Minibinder variants against a 4-vinyl reductase 4VR domain-containing protein

The target is a 4-vinyl reductase 4VR domain-containing protein from Candidatus Lokiarchaeota.

Target sequence (possibly one domain of the protein): MDRKLMEEMLTRMKLHLLKGEDIGNLKVGALFALGEQLSAIFYYVGHELGSKIEIENGPITEIGQIIAKFIEITQQYHLGEIIIDEQDNGHITFHLADCNSCKDLPVATPSDNSFCSFEAGVFAGIVERMSNKRCFAQELECRLQGRASHCQFMIVIPTD

Starting binder sequence: MTRLEQLAVEFFRKYGYDYDDAEERKEEFKKYLKENGITDYTDEELASAQEQLDILTILGKIFKQ

Predicted complex (target, then binder):
Amino acid sequence: MDRKLMEEMLTRMKLHLLKGEDIGNLKVGALFALGEQLSAIFYYVGHELGSKIEIENGPITEIGQIIAKFIEITQQYHLGEIIIDEQDNGHITFHLADCNSCKDLPVATPSDNSFCSFEAGVFAGIVERMSNKRCFAQELECRLQGRASHCQFMIVIPTD
Amino acid sequence: MTRLEQLAVEFFRKYGYDYDDAEERKEEFKKYLKENGITDYTDEELASAQEQLDILTILGKIFKQ
């Protein structure tokens, strides 16, 4: 992986998020031009971005404190409003009531493709940064699939 | 997507990342717009399409590695 290319990509995406700019059109154009296999690259970019977010304190072990900080950071990066659906020490399931990436895009024919793989990566990276544990996330429902009015995600936090 | 952003995607699909230099890519994209009869746009519209093109270029290079 060319580190300079990744750093430039992270800088541009971080700036868009901090400004609250809609990245949905950028993602649509990229998937159209390069194909849906790019979803893995989007997840990786998002995960790198989230894992490098500055936090002032060391690792957080209490799940409630992780969730509170996670919601705060998601708001700072304008990703959408987090609504927690389920939680335990190994999983956080939540949805975005107003996903910044897809809210203004037309609903497409339902499909198995995940449009929000970038956001899943960011969420996993943020929780990984806070917990110092290798986290994974995936999108469970996407508004663009036409079956739900929101985007739903699950973050997996490894337990010992 | 705006019309210019769509043309940026089309430009990238046709030429890929042949234009590594950002300023050269910007000028070649403007020539492409003219060839497609698009000459009436704001600086903001062009900047948005150029950002789309830059993102595509970076992602294309990452993807091919």
């Amino acid at each position: 992986m060319d580190r300079k290319l990744m750093e430039e990509m992270l800088t541009r995406m971080k700036l868009h998020l901090l400004k609250g700019e809609d990245i949905g059109n950028l993602k649509v154009g990229a998937l159209f031009a390069l194909g849906e296999q790019l979803s893995a690259i989007f997840y990786y970019v998002g995960h790198e971005l989230g894992s490098k977010i500055e936090i002032e304190n060391g690792p957080i072990t209490e799940i409630g404190q992780i969730i509170a900080k996670f919601i705060e950071i998601t708001q700072q990066y304008h990703l959408g409003e987090i609504i927690i659906d389920e939680q335990d020490n190994g999983h956080i399931t939540f949805h975005l009531a107003d996903c910044n990436s897809c809210k203004d895009l037309p609903v497409a024919t339902p499909s198995d493709n995940s449009f929000c793989s970038f956001e899943a990566g960011v969420f996993a990276g943020i929780v990984e940064r806070m917990s110092n544990k290798r986290c994974f996330a995936q999108e469970l429902e996407c508004r663009l699939q036409g079956r739900a009015s929101h985007c739903q995600f699950m973050i997996v936090i490894p337990t010992d | 997507m705006t019309r210019l952003e769509q043309l940026a995607v089309e430009f990238f699909r046709k030429y890929g990342y042949d234009y590594d230099d950002a300023e050269e890519r910007k000028e070649e994209f403007k020539k492409y717009l003219k060839e497609n009869g698009i000459t009436d746009y704001t600086d903001e519209e062009l900047a948005s399409a150029q950002e789309q093109l830059d993102i595509l270029t970076i992602l294309g290079k990452i993807f091919k590695q």

All structures and binding effects described here are computed predictions, not measurements.

1. The first variant introduces Met1→Phe/Glu51→Tyr/Lys61→Arg into the starting binder, the current lead. Binder Met1 touches target Asn25 and Gly29, Glu51 forms a salt bridge with target Arg12 and a hydrogen bond with His16, and Lys61 rests on target Leu5. Judged against the lead, the variant confers greatly diminished predicted binding. Phe1 adds target Val28 and Phe32 but loses a backbone hydrogen bond to Asn25, Tyr51 trades the salt bridge for a bond to the Arg12 backbone, and Arg61 stays on Leu5. The lost polar interactions may outweigh the added aromatic packing.

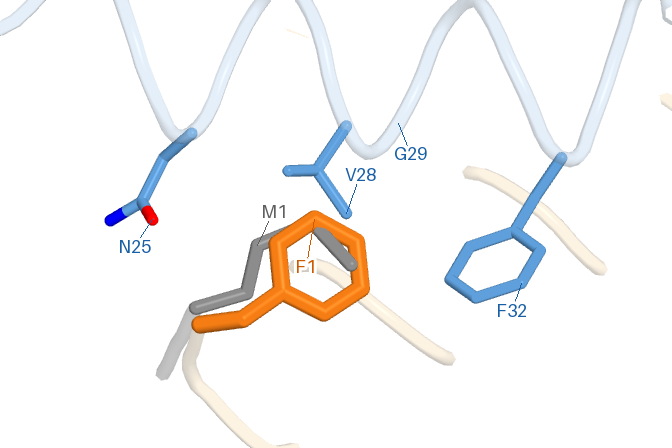
Binder Met1→Phe is shown with the old side chain in gray, the new one in orange, and target Asn25, Val28, Gly29 and Phe32 in blue. In every panel, a dashed line is a polar contact in that particular model; a bond that most other predictions lack is treated as absent in the text.

2. Met1→Leu/Ile58→Glu alters the binder's N-terminus, beside target Asn25 and Gly29, and a helix 3 residue lying against target Glu8, Met9 and Arg12. The pair makes predicted binding much weaker. The binder cannot be placed reliably, so its new contacts are unknown. A carboxylate at position 58 would plausibly be costly to bury and be repelled by Glu8.

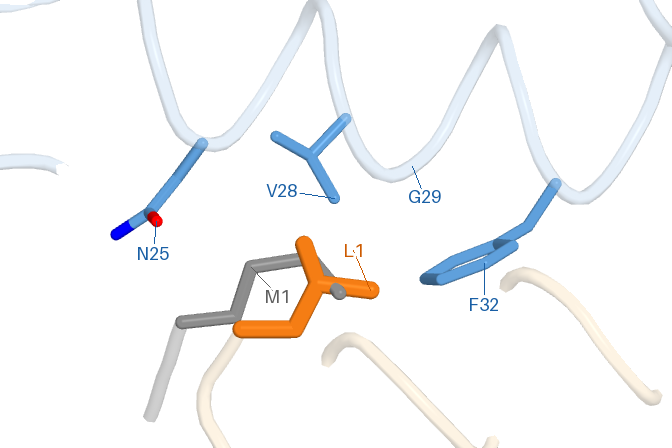
Binder Met1→Leu is shown with target Asn25, Val28, Gly29 and Phe32.

3. The next variant is Gln52→Tyr/Leu59→Gln/Gln65→Arg. Binder Gln52 touches target Leu26 and bonds to the Asn25 backbone, Leu59 contacts target Met9 and Phe42, and Gln65 bonds to the backbone of target Asp2. Computed scoring places it far below the current lead. No dependable binding geometry emerges. A polar amide in the hydrophobic site of Leu59 is a likely cause, although the other mutations may contribute.

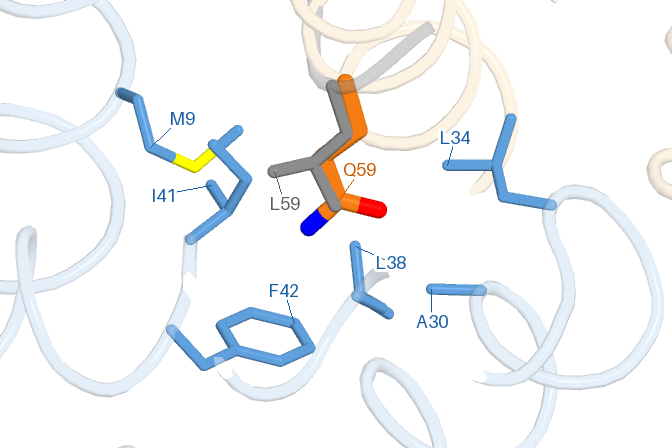
Binder Leu59→Gln is shown with target Met9, Leu34, Leu38, Ile41 and Phe42.

4. Phe12→Met/Glu51→Gln replaces a helix 1 ring that covers target Ala33 and Leu34, along with the acid that engages target Arg12 and His16. The combination appears detrimental to modelled binding. Binder Met12 reaches only Ala33, and Gln51 has no persistent partner. Both reduced hydrophobic coverage and the missing charge pair could account for the decline.

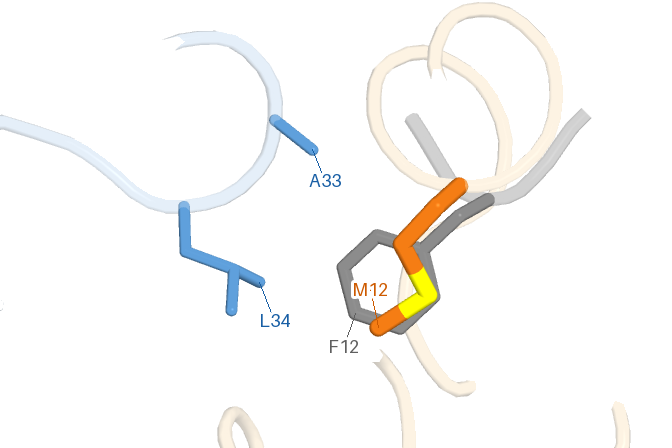
Binder Phe12→Met is shown with target Ala33 and Leu34.

5. Met1→Ala/Ile58→Asp/Ile62→Met changes the binder residues at target Asn25 and Gly29 (position 1), at Glu8, Met9 and Arg12 (position 58), and at the target's own Met1, Leu5 and Ile41 (position 62). Relative to the current lead, it confers sharply diminished predicted binding. The complex is too uncertain for contacts to be assigned. As in variant 2, an acid at position 58 is suspect, but both variants also replace binder Met1.

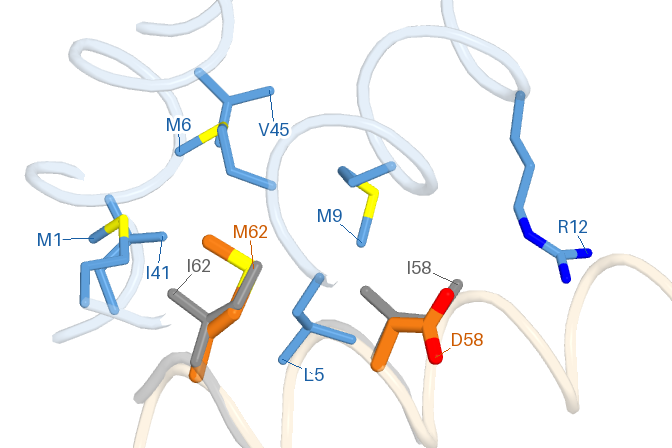
Binder Ile62→Met and Ile58→Asp are shown with target Met1, Leu5, Met9, Arg12 and Ile41.

6. Val9→Leu/Gln65→Asn enlarges a helix 1 residue seated on target Gly29 and Phe32 and shortens the one bonded to target Asp2. These mutations make predicted binding weaker. Binder Leu9 keeps only Gly29, Asn65 disengages, and binder Met1 and Gln52 lose their hydrogen bonds to target Asn25. Leucine may be too bulky for this close approach of helices, and asparagine too short to reach Asp2.

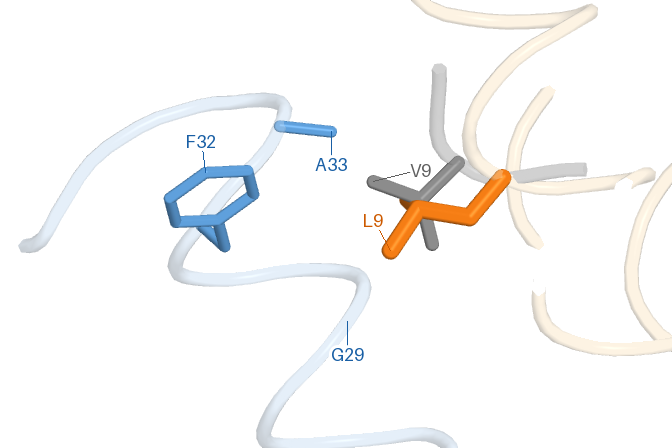
Binder Val9→Leu is shown with target Gly29, Phe32 and Ala33.

7. In Met1→Val/Ile62→His, the binder's original methionine contacts target Asn25 and Gly29, and its isoleucine contacts target Met1, Leu5 and Ile41. The prediction ranks this variant far below the current lead. Val1 loses Gly29, His62 loses Leu5, and binder Gln65 no longer bonds to target Asp2. A polar imidazole probably suits this nonpolar patch poorly, and the shorter residue at position 1 may add to the cost.

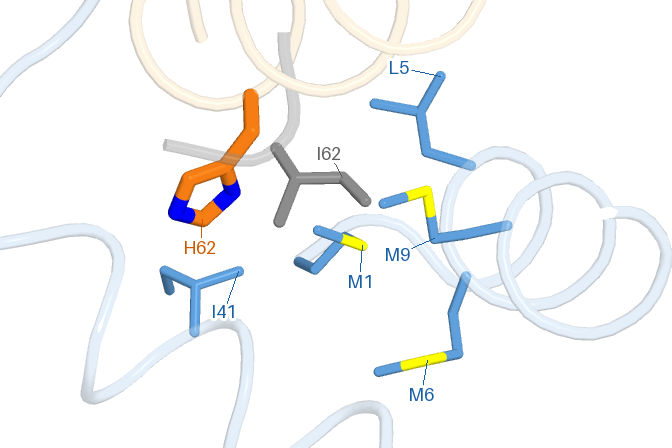
Binder Ile62→His is shown with target Met1, Leu5, Met6, Met9 and Ile41.

8. Phe12→Tyr/Glu51→Arg/Gly60→Phe alters the ring on target Ala33 and Leu34, the acid at target Arg12 and His16, and a glycine that only grazes Leu34. The set appears detrimental to predicted binding. Binder Tyr12 and Phe60 both lie against Leu34, but Tyr12 leaves Ala33, and Arg51 merely brushes target Glu21. Reversing the charge that faced Arg12 likely costs more than the added ring returns.

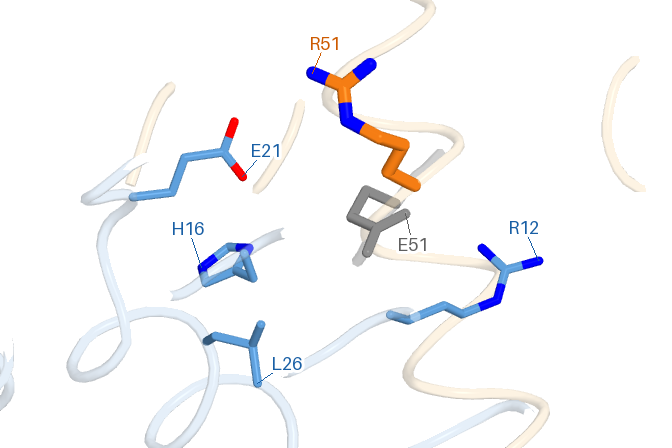
Binder Glu51→Arg is shown with target Arg12, His16, Glu21 and Leu26.

9. Lys61→Leu/Phe63→Tyr changes the end of binder helix 3, where Lys61 touches target Leu5 and Phe63 touches target Gln37 and Leu38. Judged against the current lead, it confers essentially no change in predicted binding, and the starting design is retained. Leu61 still meets Leu5, while Tyr63 keeps Gln37 and exchanges Leu38 for Ile41. Both positions seem tolerant, unless opposing effects cancel.

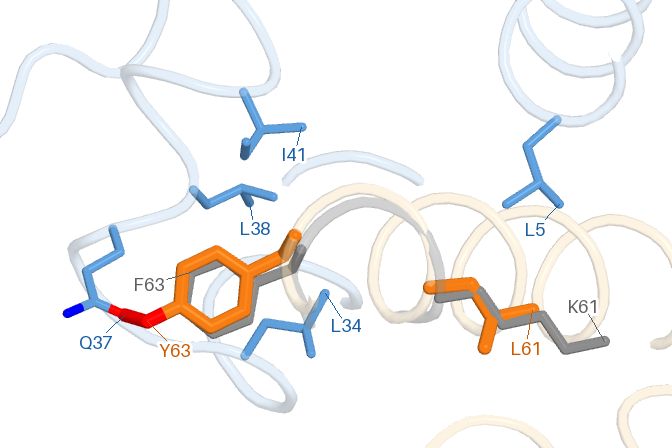
Binder Phe63→Tyr and Lys61→Leu are shown with target Leu5, Gln37, Leu38 and Ile41.

10. Ile62→Val/Gln65→Asn shortens both the side chain on target Met1, Leu5 and Ile41 and the one bonded to target Asp2. The pair makes computed binding weaker. Binder Val62 retains the same partners, but Asn65 again disengages, and Gln52 loses its bond to target Asn25. The missing hydrogen bonds may be responsible, or valine may fill its site less completely.

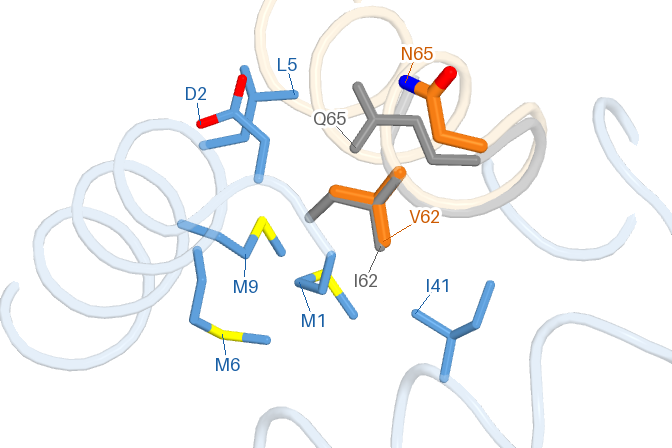
Binder Ile62→Val and Gln65→Asn are shown with target Met1, Asp2, Leu5 and Ile41.

11. Ile62→Leu/Phe63→Leu replaces adjacent binder residues, the first on target Met1, Leu5 and Ile41 and the second on Gln37 and Leu38. Computed scoring places the variant above the current lead, and both mutations are carried forward. Leu62 keeps its partners, Leu63 retains Gln37, and binder Leu59 picks up Leu38, while binder Gln52 loses its bond to target Asn25 and Ile55 leaves target Arg12. These contacts do not readily explain the gain; the leucines may simply fit better.

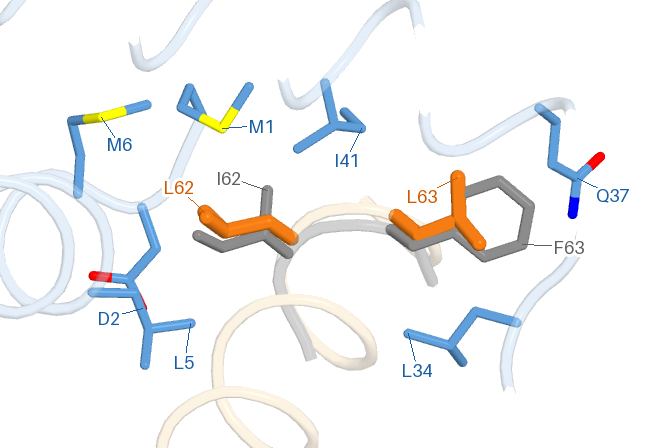
Binder Ile62→Leu and Phe63→Leu are shown with target Met1, Leu5, Gln37 and Ile41.

12. Tyr17→Leu/Gln52→Met alters a loop residue that skims target Leu34 and a helix 3 residue that now touches only target Leu26. The pair appears beneficial to predicted binding and joins the current lead. Leu17 makes no lasting contact, whereas Met52 spans Leu26 and Gly29. Binder Ile55 regains target Arg12, Leu56 adds target Ala33, and target Phe32 meets binder Met1 in place of Val9 and Arg13. A flexible nonpolar chain probably suits this surface better than an amide lacking its hydrogen bond, although neither mutation is tested alone.

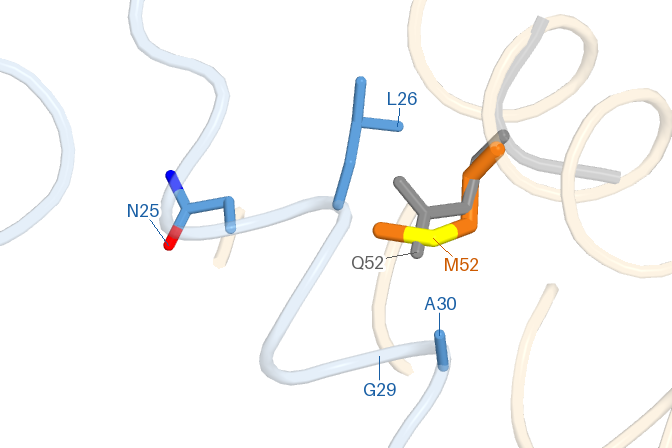
Binder Gln52→Met is shown with target Asn25, Leu26, Gly29 and Ala30.

13. Ala22→Glu/Glu23→Gly/Leu56→Ile changes two helix 2 residues without stable target partners and a helix 3 residue on target Ala30 and Ala33. Compared with the current lead, it confers improved predicted binding, and all three mutations are kept. Binder Glu22 forms a salt bridge with target Arg12, despite lying near the like-charged Glu8, and Gly23 stays unengaged. Ile56 extends its coverage to target Gly29 and Leu34, and binder Glu5 gains a hydrogen bond to target Asn25. The new charge pair and the broader packing may both help.

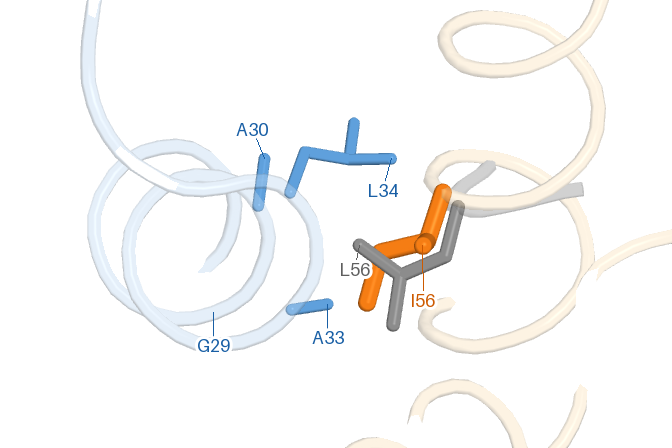
Binder Leu56→Ile is shown with target Gly29, Ala30, Ala33 and Leu34.

14. Met1→Leu/Gln65→His alters both binder termini. Binder Met1 lies on target Gly29 and Phe32 with its backbone bonded to Asn25, while Gln65 contacts target Met1 and bonds to the Asp2 backbone. The mutations make predicted binding much weaker. Leu1 touches Asn25, Val28, Gly29 and Phe32 but lacks the hydrogen bond, and His65 scarcely reaches Asp2. The terminal hydrogen bonds may matter more than extra nonpolar contact.

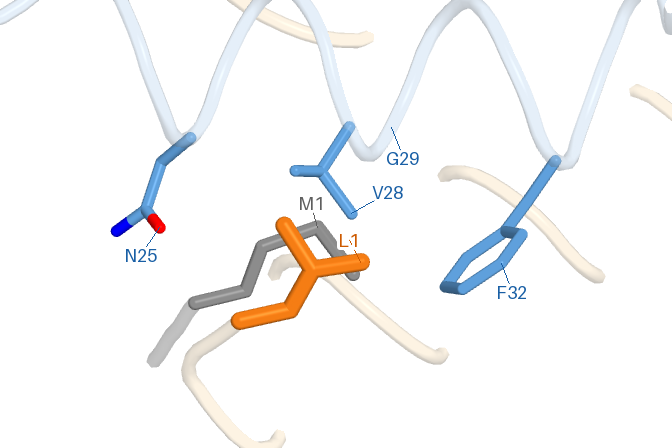
Binder Met1→Leu is shown beside target Asn25, Val28, Gly29 and Phe32.

15. Val9→Lys/Arg13→Glu changes binder helix 1, where Val9 sits on target Gly29, Phe32 and Ala33, and Arg13 touches Ala33 and bonds to the Phe32 backbone. Scoring of the modelled complex places it below the current lead. Lys9 makes only glancing contact, and Glu13 finds no steady partner. The nonpolar patch probably disfavors lysine, and glutamate cannot donate a hydrogen bond to a backbone carbonyl as arginine can.

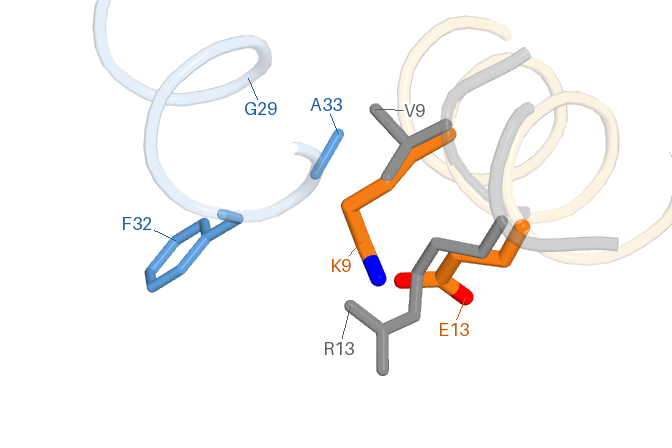
Binder Val9→Lys and Arg13→Glu are shown with target Gly29, Phe32 and Ala33.

16. Glu22→Arg/Ile58→Arg replaces an acid paired with target Arg12 and an isoleucine nestled among target Leu5, Glu8, Met9 and Arg12. The variant appears strongly detrimental to predicted binding. Binder Arg22 disengages, and Arg58 pairs with Glu8 but brings positive charge close to Arg12, which loses its packing with binder Asp54 and Ile55. Disruption around Arg12 is the likely cause. With variants 2 and 5, this suggests that either charge at position 58 meets a repelling neighbor.

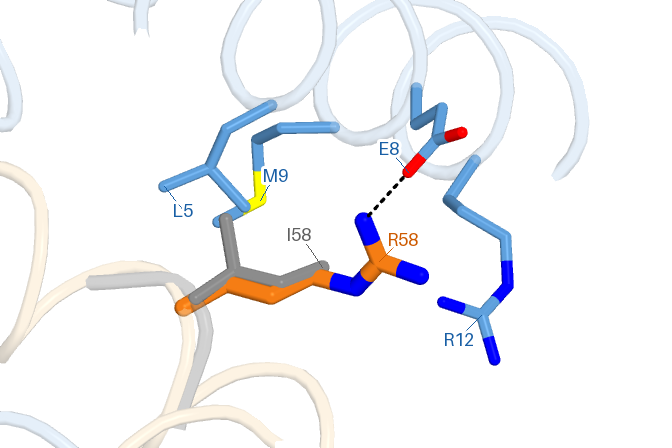
Binder Ile58→Arg is shown with target Leu5, Glu8, Met9 and Arg12.

17. Glu5→Ile/Glu51→Gln replaces one binder acid bonded to target Asn25 and another engaging target Arg12 and His16. Judged against the current lead, it confers greatly diminished predicted binding. Ile5 makes no sustained contact, and Gln51 keeps the His16 hydrogen bond without the salt bridge. Binder Met1 and Ile56 also leave target Gly29. Loss of the charge at position 51 probably contributes, as in variants 1, 4 and 8, though its share cannot be separated from that of Glu5.

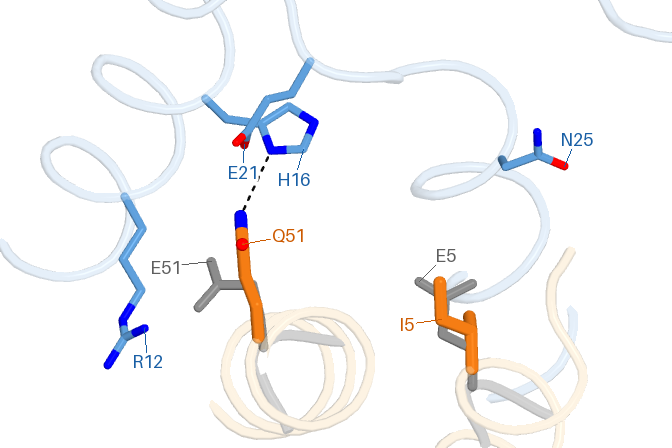
Binder Glu51→Gln and Glu5→Ile are shown with target Arg12, His16, Glu21 and Asn25.

The best design overall is variant 13, which carries Tyr17→Leu/Ala22→Glu/Glu23→Gly/Gln52→Met/Leu56→Ile/Ile62→Leu/Phe63→Leu. Its predicted binding is far better than that of the starting design, and its interface is modelled with confidence.

Final binder sequence: MTRLEQLAVEFFRKYGLDYDDEGERKEEFKKYLKENGITDYTDEELASAQEMLDIITILGKLLKQ

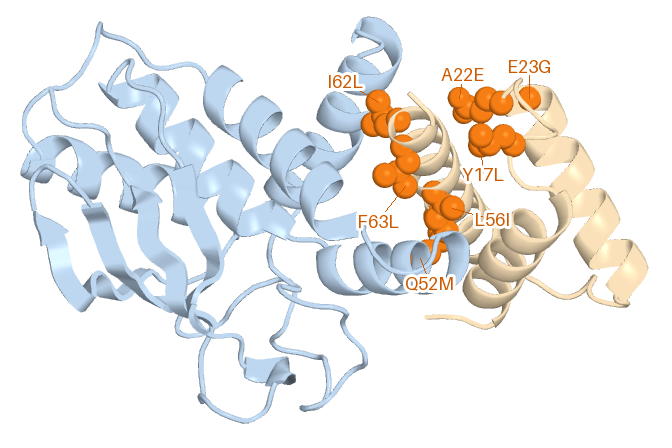
The final complex is shown with the target in pale blue, the binder in pale orange, and side chains that differ from the start as orange spheres.

The predictions favor a binder whose helix 3 presents an aliphatic face to the target. Binder Met52 and Ile56 cover the target stretch from Asn25 to Leu34, while Ile55, Ile58, Leu59 and Leu62 cover the surface around target Leu5, Met9, Ile41 and Phe42. On helix 1, a compact Val9 and an aromatic Phe12 suit the patch from target Gly29 to Leu34. Around this core, the predictions favor acids at binder positions 22, 51 and 54 facing target Arg12, with Glu51 also bonding to His16. They also favor keeping the hydrogen bonds from the binder's Met1 backbone and Glu5 to target Asn25, from Arg13 to target Phe32, and from Gln65 to target Asp2. Binder positions 61 and 63 appear more permissive.

Because every variant combines mutations, the preferences of single positions remain inferences. With that limit, the predictions favor avoiding charge at binder positions 9 and 58, polar side chains at 59 and 62, loss of the acid at 51, and replacement of Met1 or Gln65.